Designing an antibody Fv against a NIPSNAP domain-containing protein

The target is a NIPSNAP domain-containing protein from a Deltaproteobacteria bacterium.

Target sequence: MIFIAFASFPQAHLKEAATAFLSLKTLPPSIQRRGPYFKIEEGSEIEIITFYEFSADYNDKAKKFLESRYKSFADVPNFSVRIEPRMDMQEALLKLQIKQQ

Starting Fv, with each chain numbered sequentially: VH: DVQLQESGPSLVKPSQTLSLTCSVTGDSVGLRAWSWIRKFPGNRLEYMGYVSKLLTKVYNPSLKSRISITRDTSKNQYYLDLNSVTTEDTATYYCANTNYGYWGQGTLVTVSA VL: DIVLTQSPATLSVTPGNSVSLSCRASQSIRHRLHWYQQKSHESPRLLIKFTTQSMSGIPSRFSGSGSGTDFTLSINSVETEDFGMYFCQQSRKFPYTFGGGTKLEIK

The two are predicted to dock like this:
């Protein structure tokens, strides 16, 4: 089980976003981060994807922690984040009732 | 409990500068981003501009050289100056923090000779 | 500028019934659409941010959906306090723009 955080904000507010990043709570050891990964194109907002991995029994706690952590960006004008769950291939096959070895 | 209150003249003559004050209570003006938004007769809303916590300023291009948004952290206020007004600037002016959804009550400003 | 077209202009509903308000953008605004309520002689009240994110204290009967160019505000079981004007606003590209509004009134 993973969460993918999709964030974006206007390029004009890079300074505000960087300041907010420096104030982030440290991730607990139970949550492993991959990224952030940036998409930056002229004339577009800055888009960021970050992956967070954790054990499935930590799912509700991890989401609540990540939501709280992203509140550090609340004062970045027009900052948007959504946190979406994704399952791996084995979990997906089990959900579709398709066995995998 | 955060409250925003607009103040300033209700009548301004053409070519003058419209100056409005937003007084903020229950929060610090230096910690947030702040906007000015106006509503014309006929329910048309226009986002005039905003200033970020770090003083990054973003203004509507239609108002480019006429608009200035400033703040004073010691008074916990922020301001709108709109230069060279015409009758087309007649509107209800709102101060707001659109990130948190805080709005003032609005103040009607009429531009008339 | 991105134009937002709201429909219908006026929507008459009996309390207890459900309604949907439409907002259509002239170009893709992805998820960057917000919904406001404004009652007579009041300031705008932010209901929904980023298409689906309800603000604190907003009744659960309000929900938002859509993406790209087509967006909907749904009100399940309309209450008498819900009558007033509803505006959509985009924040995809500055200047941010508002729709012309939908008036929700008692049938």
């Amino acid at each position: 089980m993973i969460f993918i955080a999709f964030a974006s904000f206007p390029q004009a507010h890079l300074k505000e976003a960087a300041t907010a990043f420096l104030s982030l709570k440290t991730l607990p050891p139970s949550i492993q981060r991959r990224g952030p990964y940036f998409k930056i194109e002229e004339g577009s907002e800055i888009e960021i994807i970050t992956f967070y991995e954790f054990s499935a029994d930590y799912n509700d706690k991890a989401k609540k922690f990540l939501e709280s952590r992203y509140k550090s960006f609340a004062d970045v004008p027009n900052f948007s984040v959504r946190i979406e769950p994704r399952m791996d291939m084995q979990e997906a096959l089990l959900k579709l009732q398709i066995k995998q070895q | 409990d955060v409250q925003l209150q607009e103040s300033g003249p209700s009548l301004v003559k053409p070519s003058q500068t419209l100056s409005l004050t937003c007084s903020v209570t229950g929060d610090s003006v230096g910690l947030r981003a702040w906007s000015w938004i106006r509503k014309f007769p006929g329910n048309r809303l226009e986002y005039m501009g905003y200033v970020s916590k770090l003083l990054t300023k973003v203004y509507n291009p239609s108002l480019k050289s006429r608009i200035s948004i400033t703040r004073d952290t010691s008074k916990n206020q922020y301001y709108l100056d709109l230069n060279s007004v015409t009758t087309e600037d007649t509107a209800t002016y709102y101060c707001a923090n659109t990130n948190y959804g805080y709005w003032g009550q609005g103040t009607l400003v009429t531009v008339s000779a | 500028d991105i134009v937002l077209t709201q429909s219908p202009a006026t929507l008459s509903v009996t309390p207890g019934n459900s309604v949907s308000l439409s907002c259509r953008a002239s170009q893709s605004i992805r998820h960057r659409l917000h919904w406001y309520q404004q009652k007579s002689h009041e300031s705008p009240r932010l209901l929904i941010k980023f298409t689906t994110q309800s603000m604190s204290g907003i009744p659960s009967r309000f929900s938002g959906s859509g993406s790209g160019t087509d967006f909907t505000l749904s009100i399940n079981s309309v209450e008498t306090e819900d009558f007033g004007m509803y505006f959509c606003q985009q924040s995809r590209k500055f200047p941010y723009t508002f729709g012309g509004g939908t008036k929700l009134e008692i049938k």

All structures and binding outcomes described here are computed predictions, not measurements.

What happens when heavy L31A shortens a leucine in CDR-H1 of the starting design?

Result: Predicted binding is essentially unchanged. Leucine and alanine both only graze target D75, so the larger side chain seems to add little. The starting design remains the parent, the best design so far, from which the next variant is made.

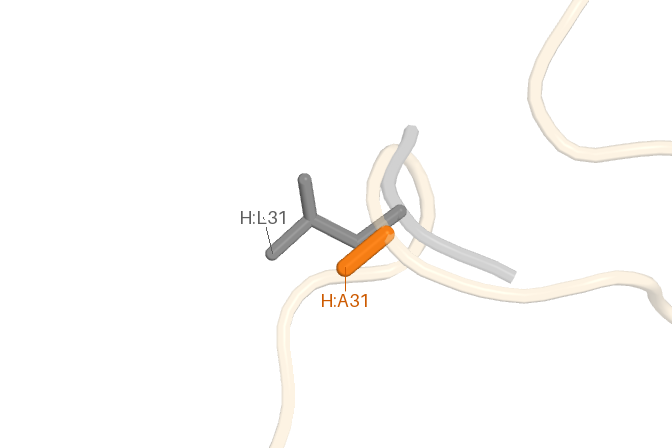
Heavy L31A, with no target residue near enough to draw; close-ups show the old side chain in gray, the new one in orange and any target residues in blue. Dashes in these pictures mark polar contacts in a single prediction; the text goes by what most predictions agree on, which may be fewer bonds.

How does the neighbouring position respond when heavy R32G removes its side chain?

Result: The variant takes a large predicted loss and is set aside. In the parent, heavy R32 lies against target D75 and forms a salt bridge with it, whereas the glycine variant cannot be placed on the target with confidence. Losing the charge pair is a likely cause, though glycine may also loosen the loop.

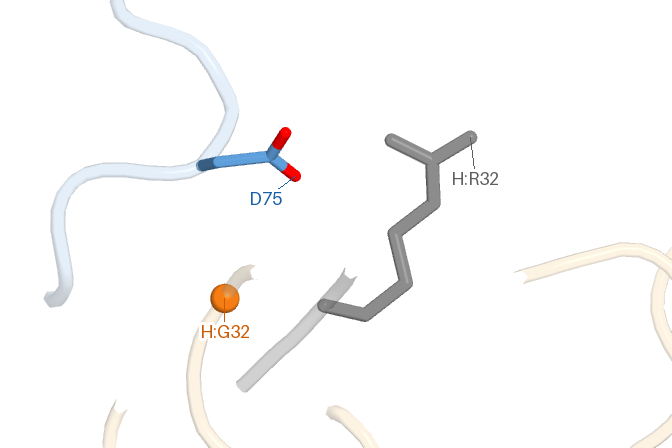
Heavy R32G, shown with target D75.

In CDR-L1, what comes of exchanging one positive side chain for another with light R32K?

Result: The modelled interface improves. The arginine hydrogen-bonds to the side chains and backbones of target S8 and N78, and rests against target E45 in a salt bridge. Lysine keeps that bridge, along with hydrogen bonds to target S8 and the backbone of target N78. Elsewhere, heavy N99 loses its bond to the backbone of target A74, and light R92 loses its salt bridge to target E45. These contacts do not explain the gain, although the smaller charged tip of lysine may fit this polar site more easily. Light R32K is carried forward.

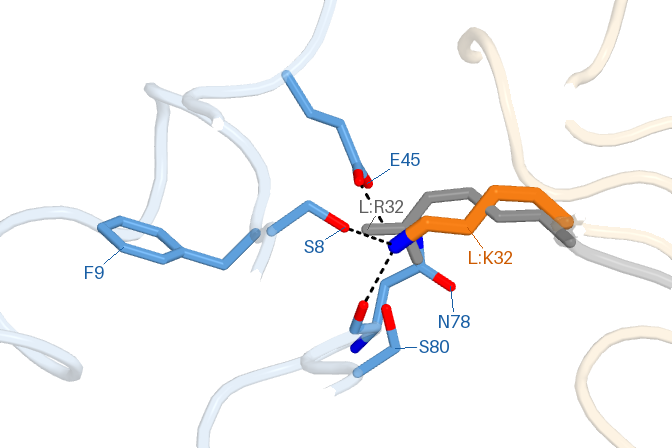
Light R32K among target S8, F9, E45, N78 and S80.

What does light S91H do by putting an imidazole ring into CDR-L3?

Result: It is predicted to weaken binding greatly, and the parent stays. Light S91 hydrogen-bonds to target N78 through both its backbone and its hydroxyl. With histidine, no reliable binding arrangement emerges, perhaps because the ring is too bulky for such a close approach.

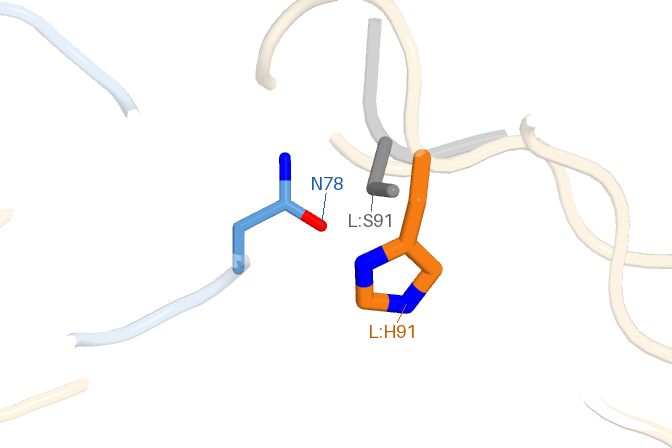
Light S91H beside target N78.

Further along that loop, how does light Y96T fare, with a small polar residue replacing an aromatic one?

Result: This variant comes out far behind in the prediction, and its position on the target is uncertain. Light Y96 hydrogen-bonds to target N78 in the starting design, but in the current parent it only brushes target P10 and N78. Such faint contact does not account for the loss; the ring may instead support the surrounding loops. Tyrosine stays.

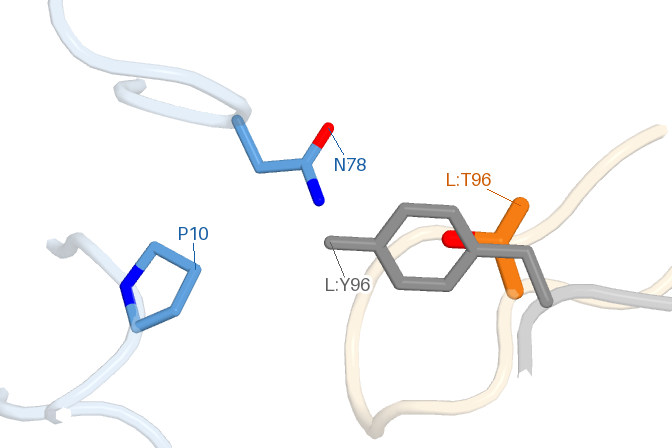
Light Y96T with target P10 and N78.

Back in CDR-L1, what follows when light K32S turns the new lysine into serine?

Result: The modelled interaction gets much weaker, and no trustworthy complex is found. Serine cannot form the salt bridge to target E45, and it is probably too short to reach target S8 and the backbone of target N78 as lysine does. The parent keeps lysine.

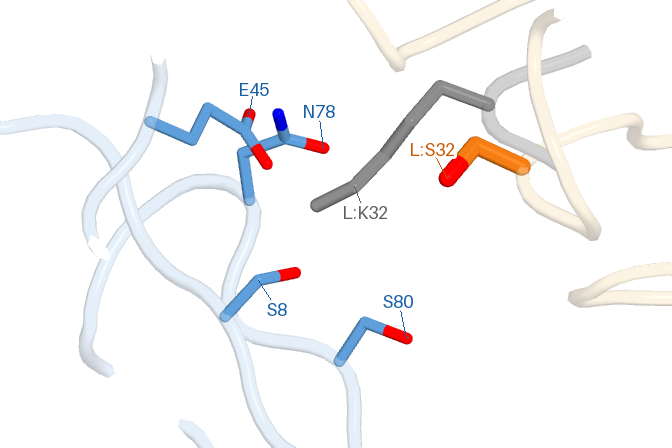
Light K32S with target S8, E45, N78 and S80.

And what about an amide at the same position, light K32N?

Result: This is also a large predicted loss, with no dependable placement of the Fv, so the parent is unchanged. Asparagine can donate hydrogen bonds, but it is neutral and fairly short. Taken together, the residues tried here suggest that the site beside target E45 calls for length and positive charge.

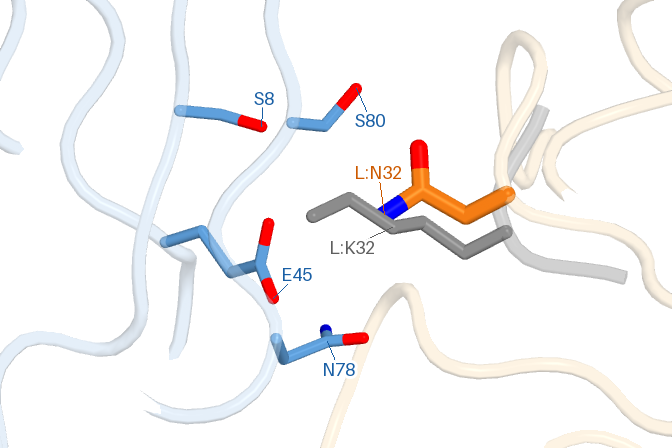
Light K32N with target S8, E45, N78 and S80.

Turning to CDR-H3, what is the effect of heavy Y100R, which trades an aromatic ring for a positive charge?

Result: The substitution is predicted to strengthen binding. Tyrosine leans on target D75 and hydrogen-bonds to it, while arginine makes a salt bridge there. Heavy N99 also gains a hydrogen bond to the backbone of target V76. The acidic side chain plausibly prefers a charged partner, even with heavy R32 already nearby. This variant becomes the parent.

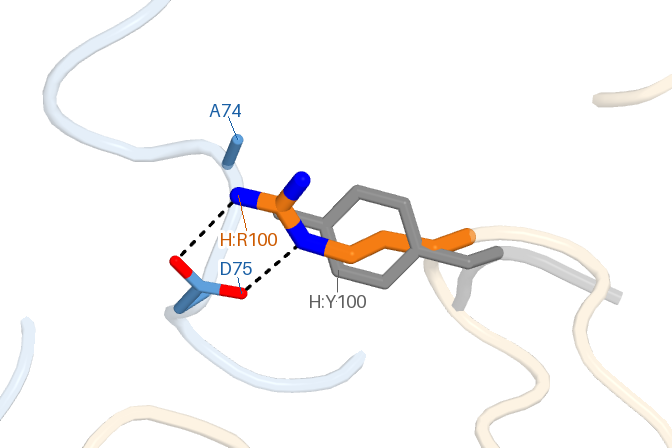
Heavy Y100R near target A74 and D75.

With light K32 and heavy R100 now in place, how does heavy L31A behave?

Result: Once more it comes out about level in the prediction. Either side chain sits just at the edge of contact with target D75, which supports the view that this position is peripheral. Leucine is retained.

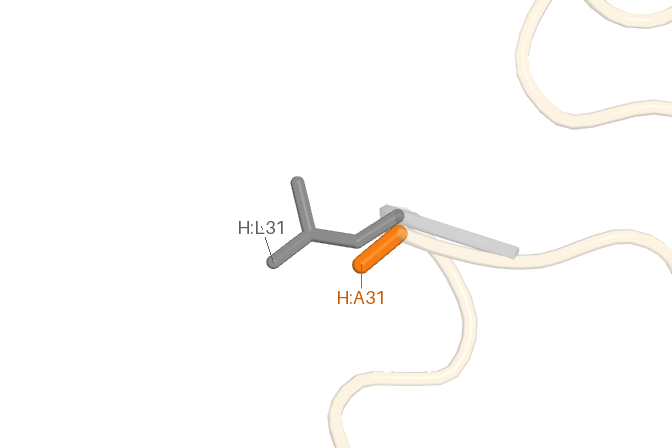
Heavy L31A, with no target residue close enough to be drawn.

What happens when heavy S52R brings an arginine into CDR-H2?

Result: The modelled interface deteriorates sharply. Heavy S52 sits against target E16 and hydrogen-bonds to it, but the arginine variant has no convincing bound arrangement. A nearby glutamate might seem to invite a positive charge, yet a salt bridge also needs room, and this position probably has little. The parent keeps serine.

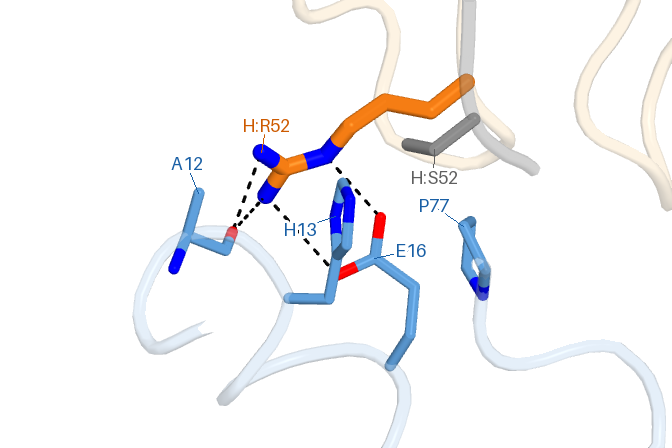
Heavy S52R with target A12, H13, E16 and P77.

How does CDR-L3 take a long, flexible side chain in light S91K?

Result: The variant falls far behind in the prediction and is dropped. No confident complex forms to show what replaces the hydrogen bonds from serine to target N78. Since histidine and lysine differ in shape but are both larger than serine, crowding is a reasonable explanation for both.

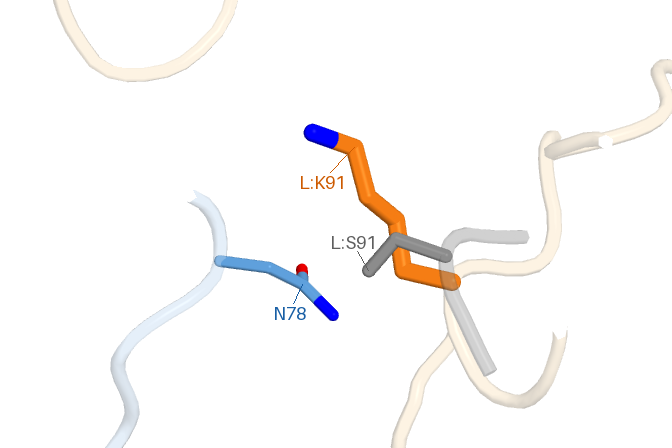
Light S91K beside target N78.

What does heavy Y50L change by replacing a CDR-H2 tyrosine with a smaller, nonpolar residue?

Result: It brings a predicted gain. Tyrosine touches target H13 and P77 and hydrogen-bonds to the histidine. Leucine keeps only the contact with target P77, but heavy A33 and heavy N99 now settle against that proline too. Closer packing around its nonpolar ring may outweigh the lost hydrogen bond. Heavy Y50L joins light R32K and heavy Y100R in the parent.

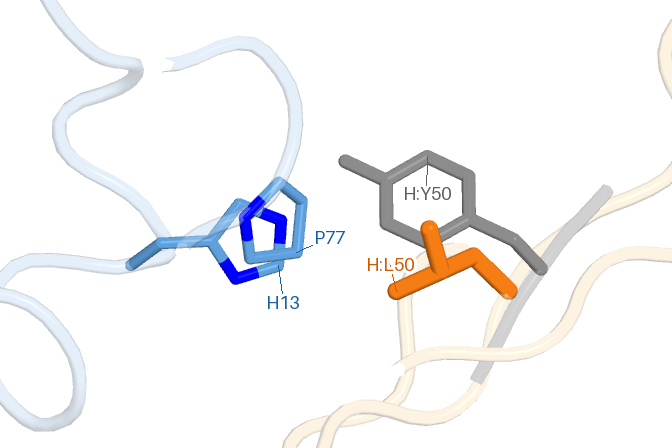
Heavy Y50L with target H13 and P77.

In the same loop, what comes of giving a leucine position a polar ring with heavy L54H?

Result: The modelled interaction gets weaker. Histidine preserves the packing of leucine against target K15 and E16, reaches target T19, and hydrogen-bonds to target E16 through its backbone and side chain. However, heavy T56 loses both its contact with target H13 and its hydrogen bond to target E16. The new contacts appear to come at a neighbour's expense, and leucine stays.

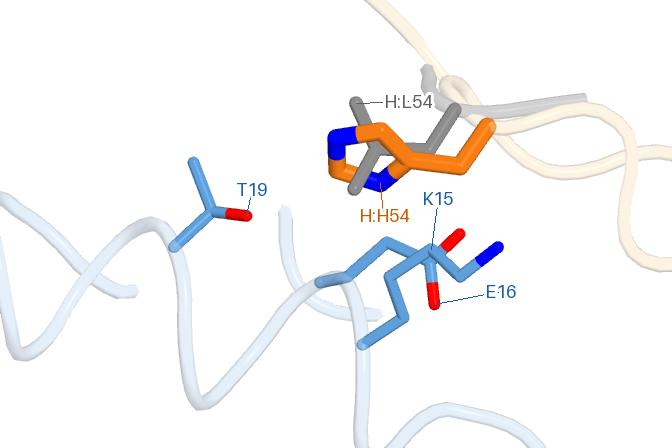
Heavy L54H alongside target K15, E16 and T19.

What if that neighbour gives up a methyl group, as in heavy T56S?

Result: The variant comes out behind in the prediction. Serine still hydrogen-bonds to target E16 but no longer rests against target H13, and heavy N99 loses its packing against target P77. This suggests that the methyl group helps seat the heavy chain, so the parent retains threonine.

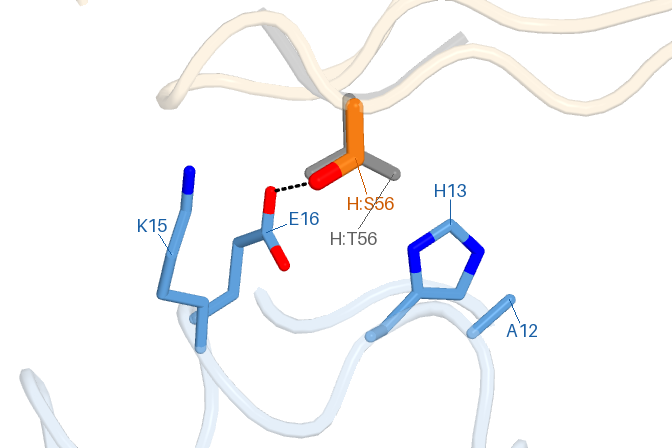
Heavy T56S with target A12, H13, K15 and E16.

Returning to CDR-L3, how does an amide compare with the tyrosine in light Y96N?

Result: There is a large predicted loss. Asparagine hydrogen-bonds to target N78, which the tyrosine hardly contacts, but other interactions shift. Light K32 gains a bond to target S80 and loses its bond to the backbone of target N78, light H31 loses its bond to target S80, and heavy N99 slips off target P77. Together with light Y96T, this points to a structural role for the aromatic ring, which is kept.

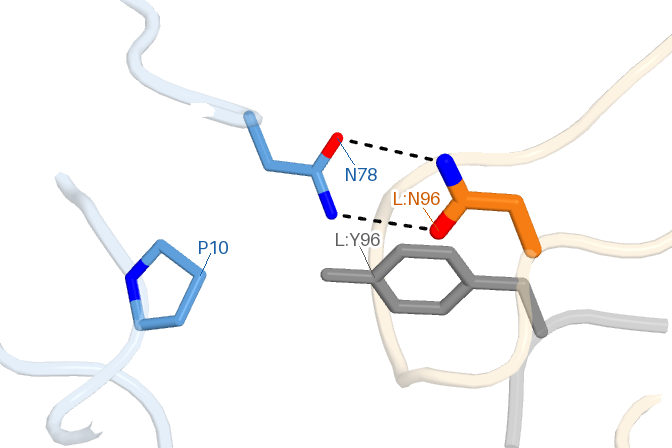
Light Y96N with target P10 and N78.

What is the effect of removing a CDR-L3 charge with light R92A?

Result: The modelled interaction holds about steady. In the parent, light R92 only skims target S44, E45 and E47, and alanine stays in faint contact with target E45. A close approach between the like charges of light R30 and target K39 disappears, without a clear net benefit. The substitution is not carried forward.

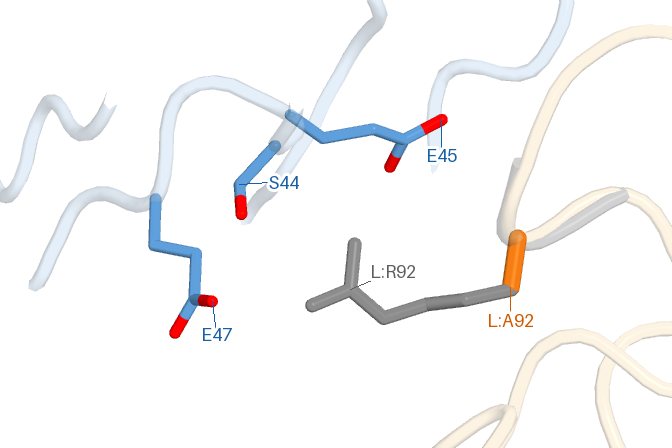
Light R92A near target S44, E45 and E47.

In CDR-H1, what happens when heavy A33L enlarges a small nonpolar side chain?

Result: It is predicted to weaken binding. Alanine touches target P77, and leucine touches target D75 as well, but heavy T56 loses its packing against target H13 and heavy N99 against target P77. The added bulk probably nudges the nearby loops out of place. Alanine stays.

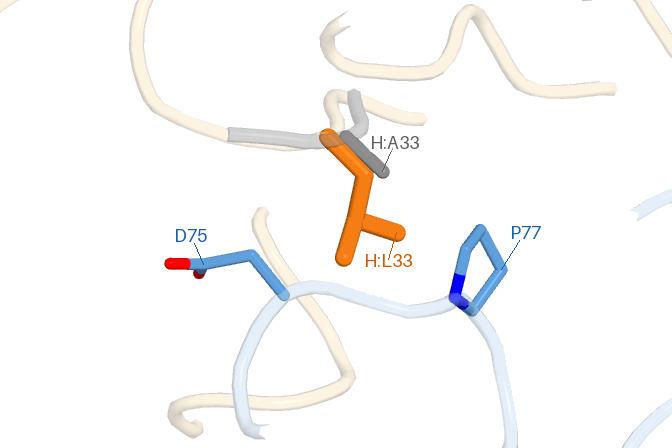
Heavy A33L with target D75 and P77.

The best design overall combines light R32K, heavy Y100R and heavy Y50L. It comes out far ahead of the starting design in the prediction, and its interface is modelled with confidence.

Final sequence: VH: DVQLQESGPSLVKPSQTLSLTCSVTGDSVGLRAWSWIRKFPGNRLEYMGLVSKLLTKVYNPSLKSRISITRDTSKNQYYLDLNSVTTEDTATYYCANTNRGYWGQGTLVTVSA VL: DIVLTQSPATLSVTPGNSVSLSCRASQSIRHKLHWYQQKSHESPRLLIKFTTQSMSGIPSRFSGSGSGTDFTLSINSVETEDFGMYFCQQSRKFPYTFGGGTKLEIK

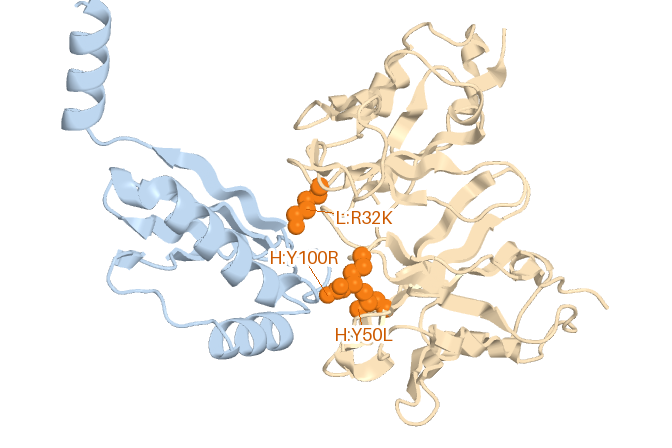
The whole final complex, with the target in pale blue, the binder in pale orange and the side chains that differ from the start as orange spheres.

For this target, the predictions favor long, positive side chains that can reach its acidic residues: heavy R32 and R100 at target D75, and light K32 at target E45, where lysine is preferred to arginine. Around target P77 they favor modestly sized nonpolar residues, heavy A33 and L50. Small hydroxyl-bearing residues suit the close polar contacts, with light S91 at target N78 and heavy S52 and T56 at target E16, while heavy L54 lies against target K15 and E16.

Other modelled contacts are untested by substitution. Heavy N99 bonds to the backbone of target A74, V76 and N78, light R30 pairs with target E47, light H31 bonds to target S80, and light F50 covers target N78, F79 and S80. Heavy L31 and light R92 each tolerate alanine.

The predictions argue against adding bulk at heavy A33, heavy S52 or light S91, putting short neutral residues at position 32 of either chain, and trimming heavy T56 or light Y96, even though the tyrosine makes little direct contact. They also disfavor new hydrogen bonds that come at the cost of contacts made by neighbouring residues.